# Side-chain swaps in an antibody Fv against tRNA-Val4

The target is a Cerasibacillus terrae protein annotated as tRNA-Val4, possibly a single domain of it.

Target sequence: MKYPYSFKRGPHGFLMIELPKEIELFSDFIEQIALEERVDEFVDIIDKVIDGTHDEYEIFFNAPTVVIKPDFTTVFNEFLIDPPFEQTIETKEFRKLILIWKEKLPERSPNR

The site spans strands and loops and mixes acidic side chains with aromatic ones. The binder is an antibody Fv.

Starting design: VH: QVQLTESGPGLVAPSQSLSITCTVSGFSVNSHAMHWVRQPPGKGLEWLVVIRGRDKKYYNSALKSRLSISKDNSKSQVFLKMNSLQTDDTAMYYCARGFFMDYWGQGTTLTVSS VL: DIELTQSPATLSVTPGDSVSLSCRASQSISMRLHWYQQKSHESPRLLIKYASTLESGIPSRFSGSGSGTDFTLSINSVETEDFGMYFCQQVGGFPFTFGGGTKLEIK

Backbone model:
């Protein structure tokens, strides 16, 4: 993984991923993923964009959206008040982040 | 090679229903948000509805009770239905791709007249 | 619904002039404002995202500025191909809305 990352609990006890400033908006999208099968679905989509089956693919998650292109993926969030409104990561690195998050899914929800 | 093409009835009587189809090529209707926008003759653009994600739909507030949107990925089509047509529903109807509406069809004209 | 008011309704200019088009929102939308061009008998074309981000393939003579409620589209040295309608669109909340448009026409 090219970018450093760490994990913490938010104020409601859900797992959060901390990312460097240049890609921190991707945490908004990644943190919405609650199920392993959704990760598998997104990895399949990413792979189809990389291999040219799709020219690009837009994945919307209630607020954050990613637009996946072969080389680069852009995230934006409709509800952000202040810039930056978009950030970009290498698509291969986005794929790695999604898989890193998959490994943490058993710990996502707070223990009550 | 992204293309969007609208097709519809052209002329419809008042009180009837509109059904228009957006046929796409070069992409999957599941890969992007899909919008409908209309433009009355000589007037501005009016956003109608979007379908995005799995099946999330957002509607123009004034028209919500008369609008429905659906899609069929196996046919590469998005459908707009509007009930209870009136003469002021006469317009060019466009479909557009993506959150940023960066690709548009050429539009199809609907005339509502007796 | 968020209303957008565009002014002026019409701008008559000579090629080579520089112009500014105004769009005002009825409430703050931060920078969630897009600009579109529509030439006669054509579909709209996206020019500017998020008030100031130039869309790929759009000439650099186009630029956007503004935040909150007041937004401006600027064209440096208007070319003959630039004549047509310009619309702003807010994406700060559903339903999305368009301004009434500004017509850029040859003097």
């Amino acid at each position: 993984m090219k970018y450093p990352y760490s994990f913490k609990r938010g104020p409601h006890g859900f797992l959060m991923i901390e990312l460097p400033k240049e890609i921190e908006l991707f945490s908004d999208f990644i943190e919405q993923i609650a199920l392993e099968e959704r990760v598998d679905e997104f990895v399949d989509i990413i792979d189809k964009v990389i291999d040219g089956t799709h020219d690009e693919y837009e994945i919307f998650f209630n607020a954050p959206t990613v637009v996946i292109k072969p080389d680069f993926t852009t995230v934006f969030n409709e509800f952000l008040i202040d810039p930056p409104f978009e950030q970009t990561i290498e698509t291969k690195e986005f794929r790695k982040l999604i898989l890193i998050w998959k490994e943490k899914l058993p710990e996502r929800s707070p223990n009550r | 090679q992204v293309q969007l093409t609208e097709s519809g009835p052209g002329l419809v009587a008042p009180s009837q229903s509109l059904s228009i189809t957006c046929t796409v090529s070069g992409f999957s209707v599941n890969s992007h948000a899909m919008h409908w926008v209309r433009q009355p003759p000589g007037k501005g653009l009016e956003w109608l509805v979007v379908i995005r994600g799995r099946d999330k739909k957002y509607y123009n507030s004034a028209l919500k009770s008369r609008l429905s949107i659906s899609k069929d990925n196996s046919k590469s089509q998005v459908f707009l239905k509007m009930n209870s047509l009136q003469t002021d529903d006469t317009a060019m109807y466009y479909c557009a791709r993506g959150f940023f509406m960066d690709y548009w069809g050429q539009g199809t004209t609907l005339t509502v007249s007796s | 619904d968020i209303e957008l008011t565009q002014s002026p309704a019409t701008l008559s200019v000579t090629p080579g002039d520089s112009v500014s088009l105004s769009c005002r929102a009825s409430q703050s939308i931060s920078m969630r404002l897009h600009w579109y061009q529509q030439k006669s008998h054509e579909s709209p074309r996206l020019l500017i995202k998020y008030a100031s981000t130039l869309e790929s393939g759009i000439p650099s003579r186009f630029s956007g500025s503004g935040s909150g409620t007041d937004f401006t589209l600027s064209i440096n040295s208007v070319e003959t191909e630039d004549f047509g309608m310009y619309f702003c669109q807010q994406v700060g909340g559903f339903p999305f809305t368009f301004g009434g448009g500004t017509k850029l026409e040859i003097k």

Binder residues carry H: (heavy chain) or L: (light chain), and unprefixed residues belong to the target. Numbering is sequential along each chain. All structures and binding effects are computed with a model, not measured.

At the start, the heavy chain meets the target's acidic Asp55, Glu56, Glu58 and Glu78, along with the rings of Tyr57, Phe60 and Phe76. The light chain covers much of the stretch from Asn77 to Glu86. Each trial modifies the incumbent, meaning the leading design at that point, and is compared with it.

Trial 1. H:Gly98→Arg, in CDR-H3, is predicted to be very harmful. The glycine only grazes target Glu58, and with arginine the complex cannot be placed reliably. A positive charge looks suited to this acidic patch, but there may be no room for so long a side chain.

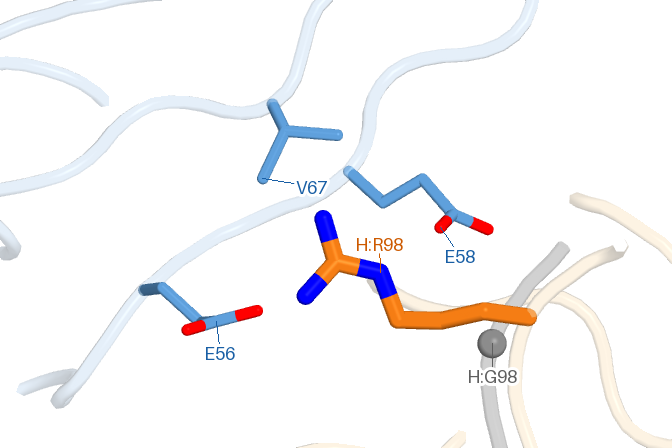
H:Gly98→Arg overlaid on the earlier pose, with the old residue gray, the new one orange and target Glu56, Glu58 and Val67 blue. In every panel, a dashed line is a polar contact in that particular model; the description keeps to bonds found in a majority of the models.

Trial 2. With H:Gly53→Ile and H:Tyr58→Trp together in CDR-H2, the modelled interaction gets much weaker. Both original residues brush target Phe60, and the variant has no dependable pose. Added bulk may disturb the loop, though neither swap can be blamed individually.

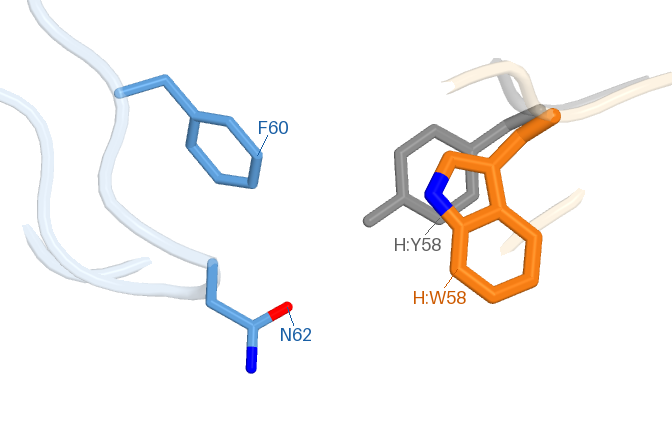
H:Tyr58→Trp overlaid on the earlier pose, with target Phe60 and Asn62.

Trial 3. H:Phe100→Ser, in CDR-H3, sharply weakens the modelled interaction. Phenylalanine rests against target Phe76, whereas the serine variant has no trustworthy placement. A small polar group probably cannot replace the ring's contact surface.

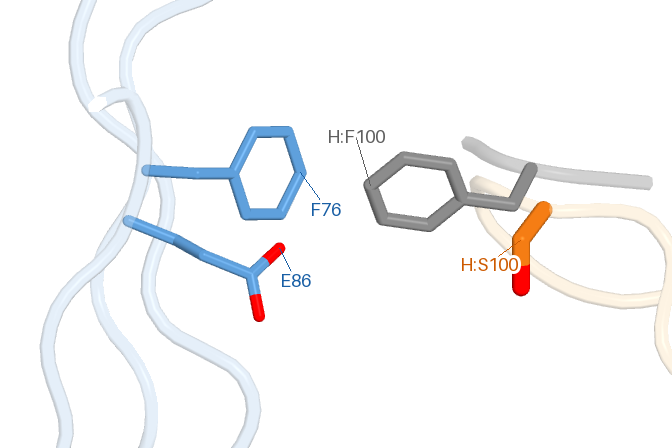
H:Phe100→Ser with target Phe76 and Glu86.

Trial 4. H:Asn30→Phe, in CDR-H1, is predicted to be harmful. Asparagine skims target Tyr57. A ring could in principle stack there, but the variant's pose is too uncertain to show what happens. The starting design remains the incumbent.

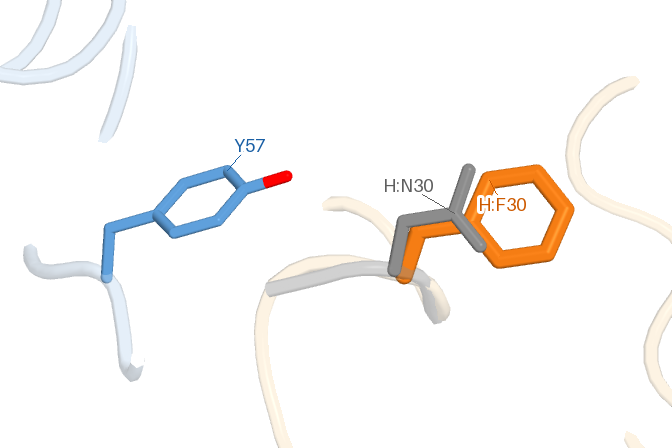
H:Asn30→Phe with target Tyr57.

Trial 5. L:Arg32→Lys, in CDR-L1, is predicted to be helpful and enters the incumbent. Arginine hydrogen-bonds to the backbone of target Asn77, Glu78 and Leu80 and lies against Glu78, Phe79, Leu80 and Phe85. Lysine keeps only the backbone bonds to Glu78 and Leu80. Its compact charged tip may suit this loop, but the contacts alone do not explain the gain.

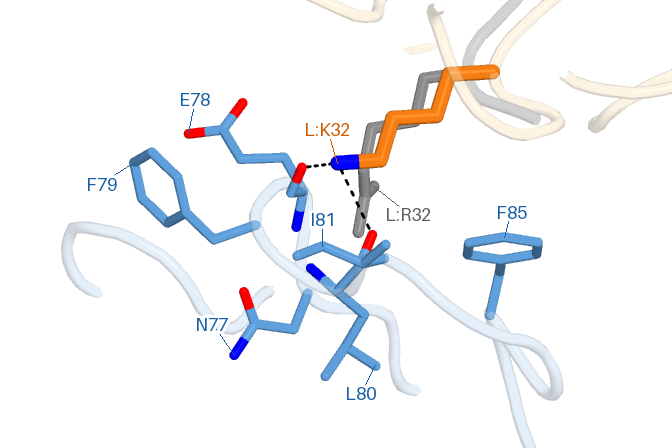
L:Arg32→Lys with target Asn77 through Ile81 and Phe85.

Trial 6. Pairing H:Asn30→Tyr with H:Phe100→Tyr makes the modelled interaction weaker. H:Tyr30 still only skims target Tyr57, while H:Tyr100 stays against Phe76 and adds a hydrogen bond to Glu86. Elsewhere, H:Arg52 gains a salt bridge to Glu58 and a hydrogen bond to Thr65, and L:Lys32 reaches Phe85. These additions do not account for the decline. A ring at heavy position 30 may be the cost, as trial 4 suggests, but the pair leaves this unresolved.

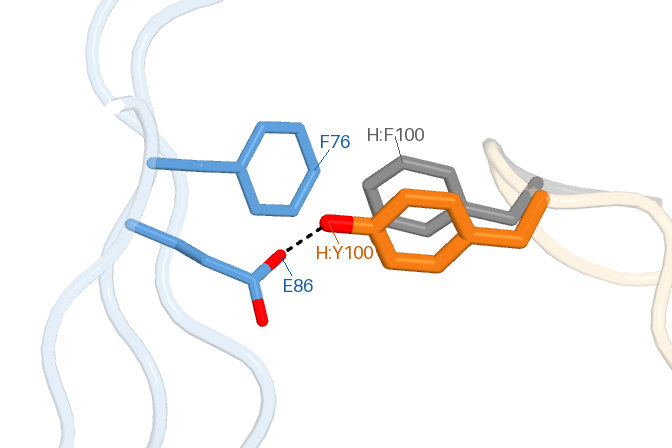
H:Phe100→Tyr with target Phe76 and Glu86.

Trial 7. For H:Ser31→Val, in CDR-H1, the predicted harm is large. Serine sits against target Tyr57 and makes a backbone-to-backbone hydrogen bond with Glu58. With valine, no reliable pose emerges. Its branched side chain may obstruct the close approach of the two backbones.

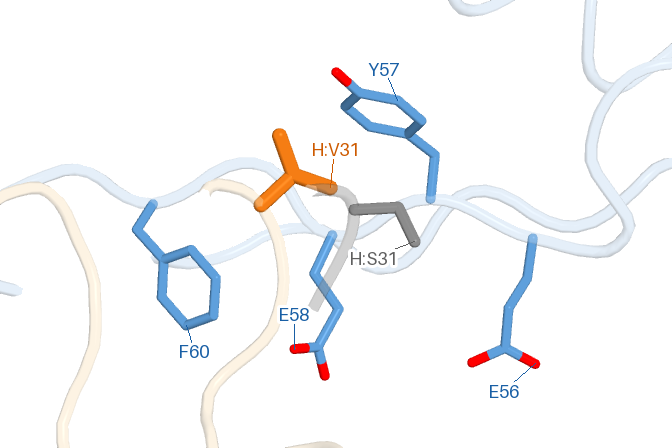
H:Ser31→Val with target Glu56, Tyr57, Glu58 and Phe60.

Trial 8. H:His32→Tyr, the next position along CDR-H1, leaves the modelled interaction far weaker. Histidine hydrogen-bonds to target Glu56 and nestles against Glu56 and Glu58. The variant cannot be positioned with confidence, perhaps because tyrosine is too long for that space.

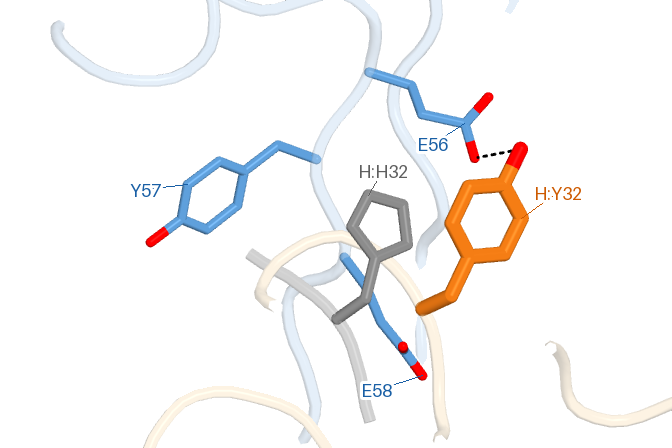
H:His32→Tyr with target Glu56, Tyr57 and Glu58.

Trial 9. H:Arg97→Pro, at the base of CDR-H3, is predicted to be severely harmful. Arginine forms salt bridges with target Asp55 and Glu56, and the proline variant has no settled pose. Proline removes the complementary charge and may also distort the loop.

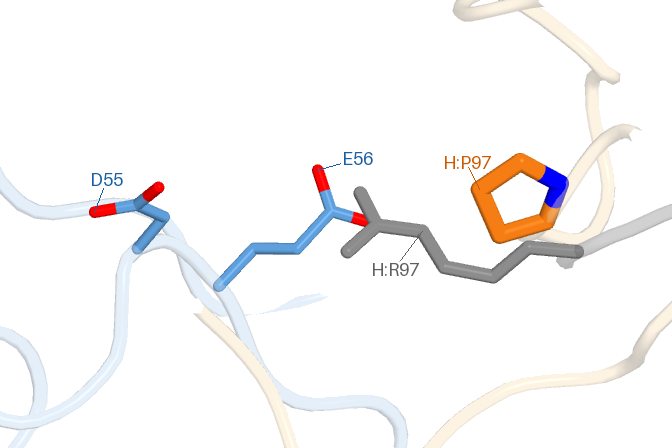
H:Arg97→Pro with target Asp55 and Glu56.

Trial 10. With L:Phe94→Trp, in CDR-L3, the modelled interaction gets stronger, and the swap is kept. Phenylalanine scarcely reaches target Glu78, whereas tryptophan hydrogen-bonds to it. L:Lys32 also gains contact with Phe85. The likely advantage is the indole NH, which offers the acid a donor while the position stays aromatic.

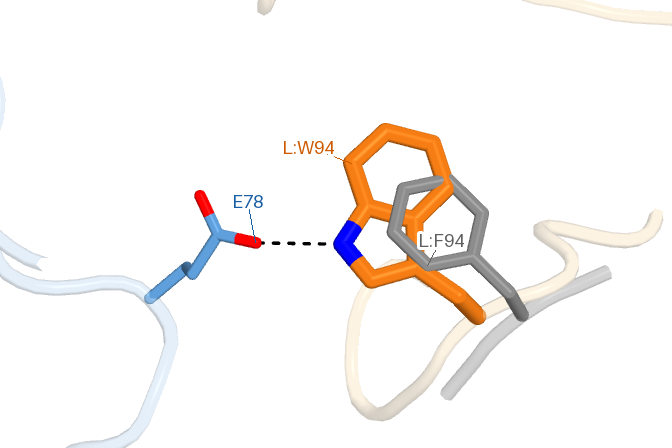
L:Phe94→Trp with target Glu78.

Trial 11. H:His32→Tyr, now on the incumbent carrying L:Trp94, is again predicted to be very harmful. Histidine's contacts with target Glu56 and Glu58 give way to an uncertain pose. The repeat suggests a local misfit that the light-chain change does not relieve.

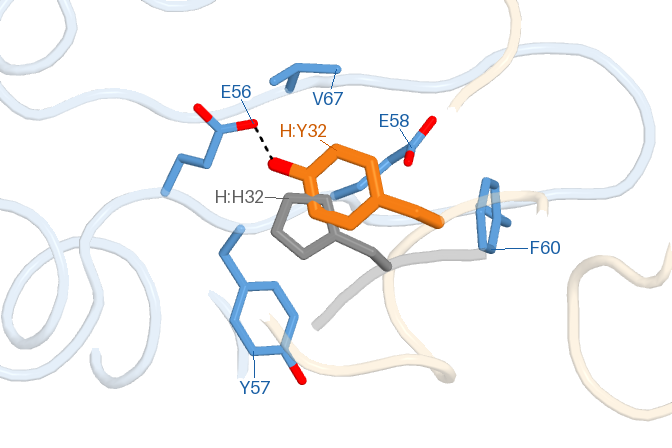
H:His32→Tyr with target Glu56, Tyr57, Glu58, Phe60 and Val67.

Trial 12. L:Ser30→Glu, in CDR-L1, weakens the modelled interaction. Serine hydrogen-bonds to the backbone of target Ile81, while glutamate merely leans on that residue. Losing the hydroxyl probably matters, and extra negative charge may be unwelcome at an acidic site.

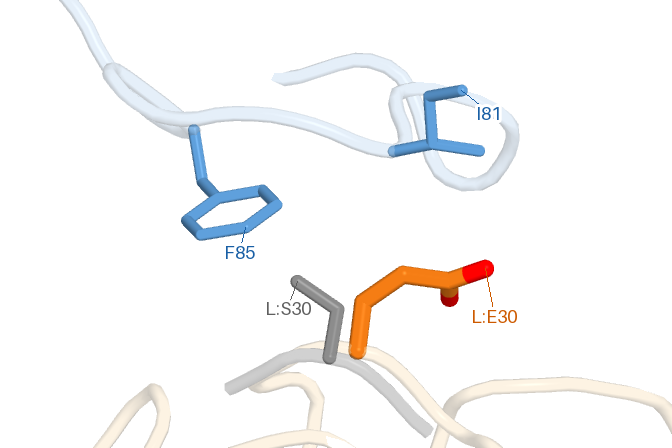
L:Ser30→Glu with target Ile81 and Phe85.

Trial 13. H:Ser31→Gly and the CDR-H2 swap H:Lys56→Asn are jointly predicted to be helpful, and both carry forward. Glycine gives up the contact with target Tyr57 but retains the backbone bond to Glu58. Asparagine rests on Phe60, as lysine did. Meanwhile, H:His32 shifts its hydrogen bond to the backbone of Glu56 and loses contact with Glu58. Glycine may let CDR-H1 settle differently, but the credit cannot be divided between the swaps.

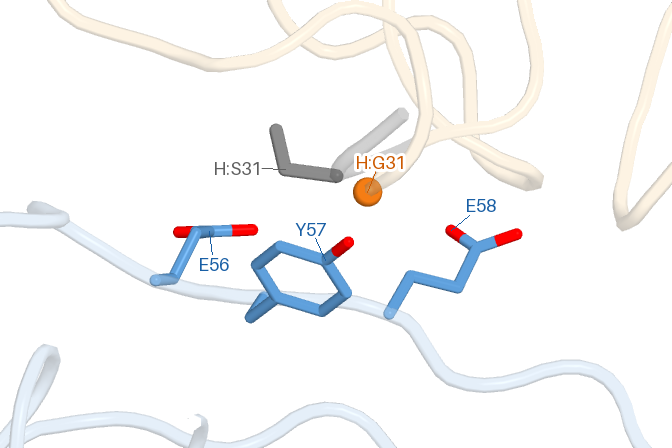
H:Ser31→Gly with target Glu56, Tyr57 and Glu58.

Trial 14. L:Met31→Lys, in CDR-L1, is predicted to be harmless but no real gain, so methionine stays. Both side chains lie against target Phe85, suggesting that lysine's aliphatic stem can stand in for methionine.

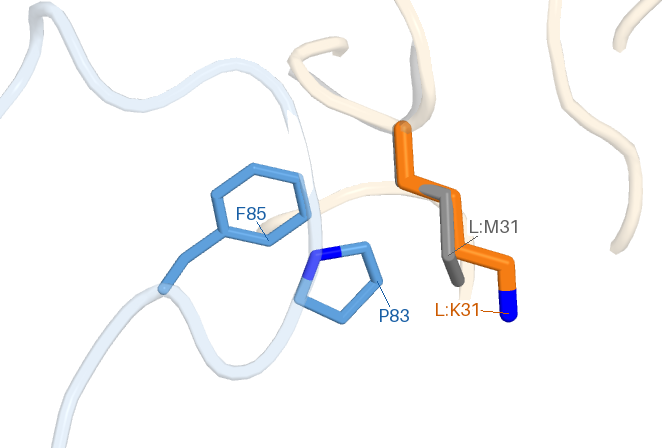
L:Met31→Lys with target Pro83 and Phe85.

Trial 15. After H:Phe100→Val, the modelled interaction is weaker. Valine loses target Phe76 and finds no lasting partner. The hydrogen bonds from H:Phe99 to Glu58 and from L:Ser30 to Ile81 also go, as does the packing of H:Arg97 against Glu56, although H:Arg52 gains a salt bridge to Glu58. Hydrophobicity without reach appears insufficient here.

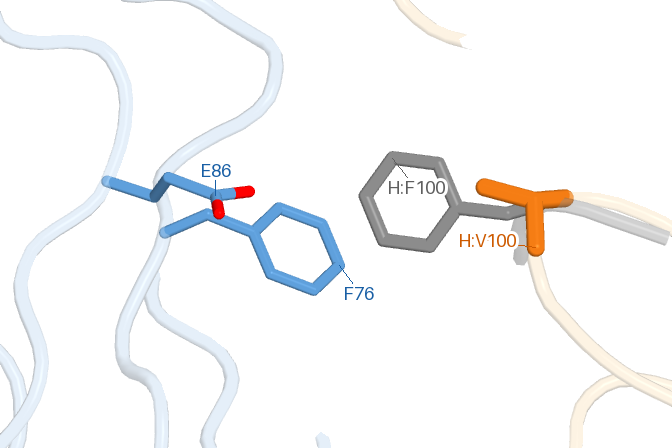
H:Phe100→Val with target Phe76 and Glu86.

Trial 16. H:Asp102→Thr, in CDR-H3, strengthens the modelled interaction and joins the incumbent. Aspartate holds a negative charge close to target Glu56, while neutral threonine makes no persistent contact with the target. The gain plausibly comes from relieving repulsion.

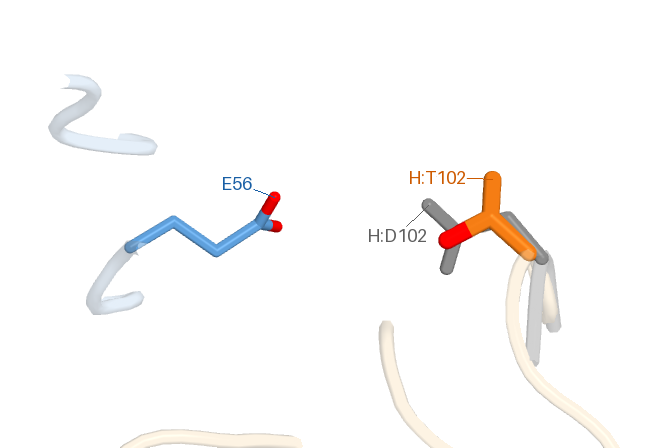
H:Asp102→Thr with target Glu56.

Trial 17. H:Arg54→Glu, in CDR-H2, combined with H:Phe100→His leaves the modelled interaction about unchanged, and neither is kept. H:Arg54 has no stable partner, while glutamate just reaches target Arg38. Histidine trades the Phe76 contact for a hydrogen bond to Glu86, and H:Ala33 loses its backbone bond to Glu58. Gains and losses may cancel, but the separate effects are unknown.

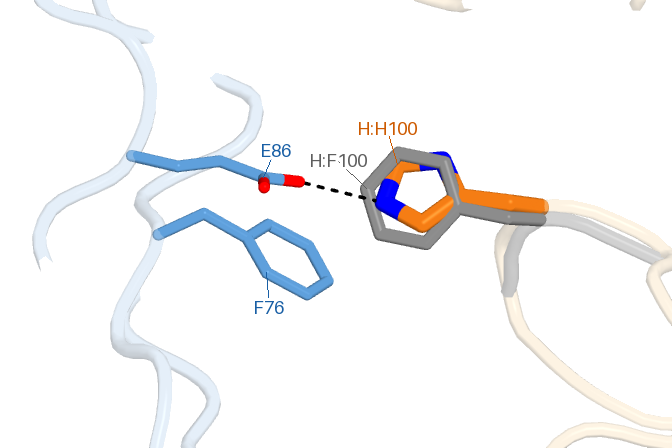
H:Phe100→His with target Phe76 and Glu86.

The best design overall is the incumbent from trial 16, carrying H:Ser31→Gly, H:Lys56→Asn, H:Asp102→Thr, L:Arg32→Lys and L:Phe94→Trp. Its modelled interaction is far stronger than that of the starting design, and its interface is predicted with confidence.

Final design: VH: QVQLTESGPGLVAPSQSLSITCTVSGFSVNGHAMHWVRQPPGKGLEWLVVIRGRDNKYYNSALKSRLSISKDNSKSQVFLKMNSLQTDDTAMYYCARGFFMTYWGQGTTLTVSS VL: DIELTQSPATLSVTPGDSVSLSCRASQSISMKLHWYQQKSHESPRLLIKYASTLESGIPSRFSGSGSGTDFTLSINSVETEDFGMYFCQQVGGWPFTFGGGTKLEIK

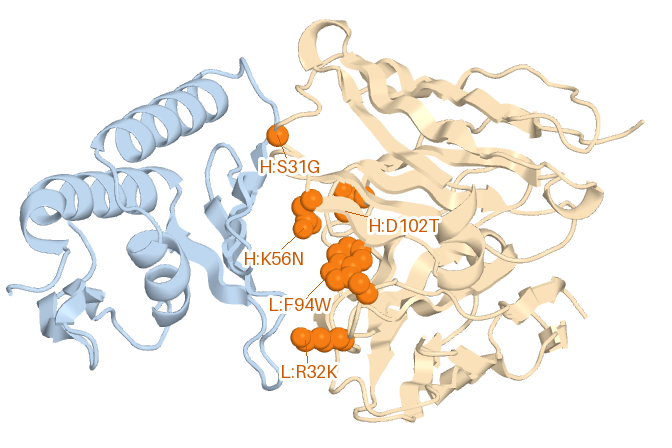
The final complex, with the target pale blue, the binder pale orange and the side chains that differ from the start as orange spheres.

Against the target's Asp55, Glu56 and Glu58, the predictions favor a positive H:Arg97, histidine at H:32 and a neutral residue at H:102. They also favor small residues at H:31 and H:98, where the backbones of H:Gly31, H:Ala33 and H:Phe99 bond to Glu58. Target Phe76 is best served by phenylalanine at H:100, with histidine breaking even in a paired swap.

Around target Glu78 and its loop, the predictions favor hydrogen-bond donors: L:Lys32, L:Trp94 and L:Ser30. Either methionine or lysine at L:31 can cover Phe85. The salt bridges of H:Arg52 and L:Lys49 and the rings of H:Phe99 and L:Tyr50 also carry the modelled interface, though no trial tests them.

The predictions argue against added bulk at H:30 to H:32 or H:98, enlarging H:53 and H:58 together, proline at H:97, short side chains at H:100, and acids at L:30 or H:102.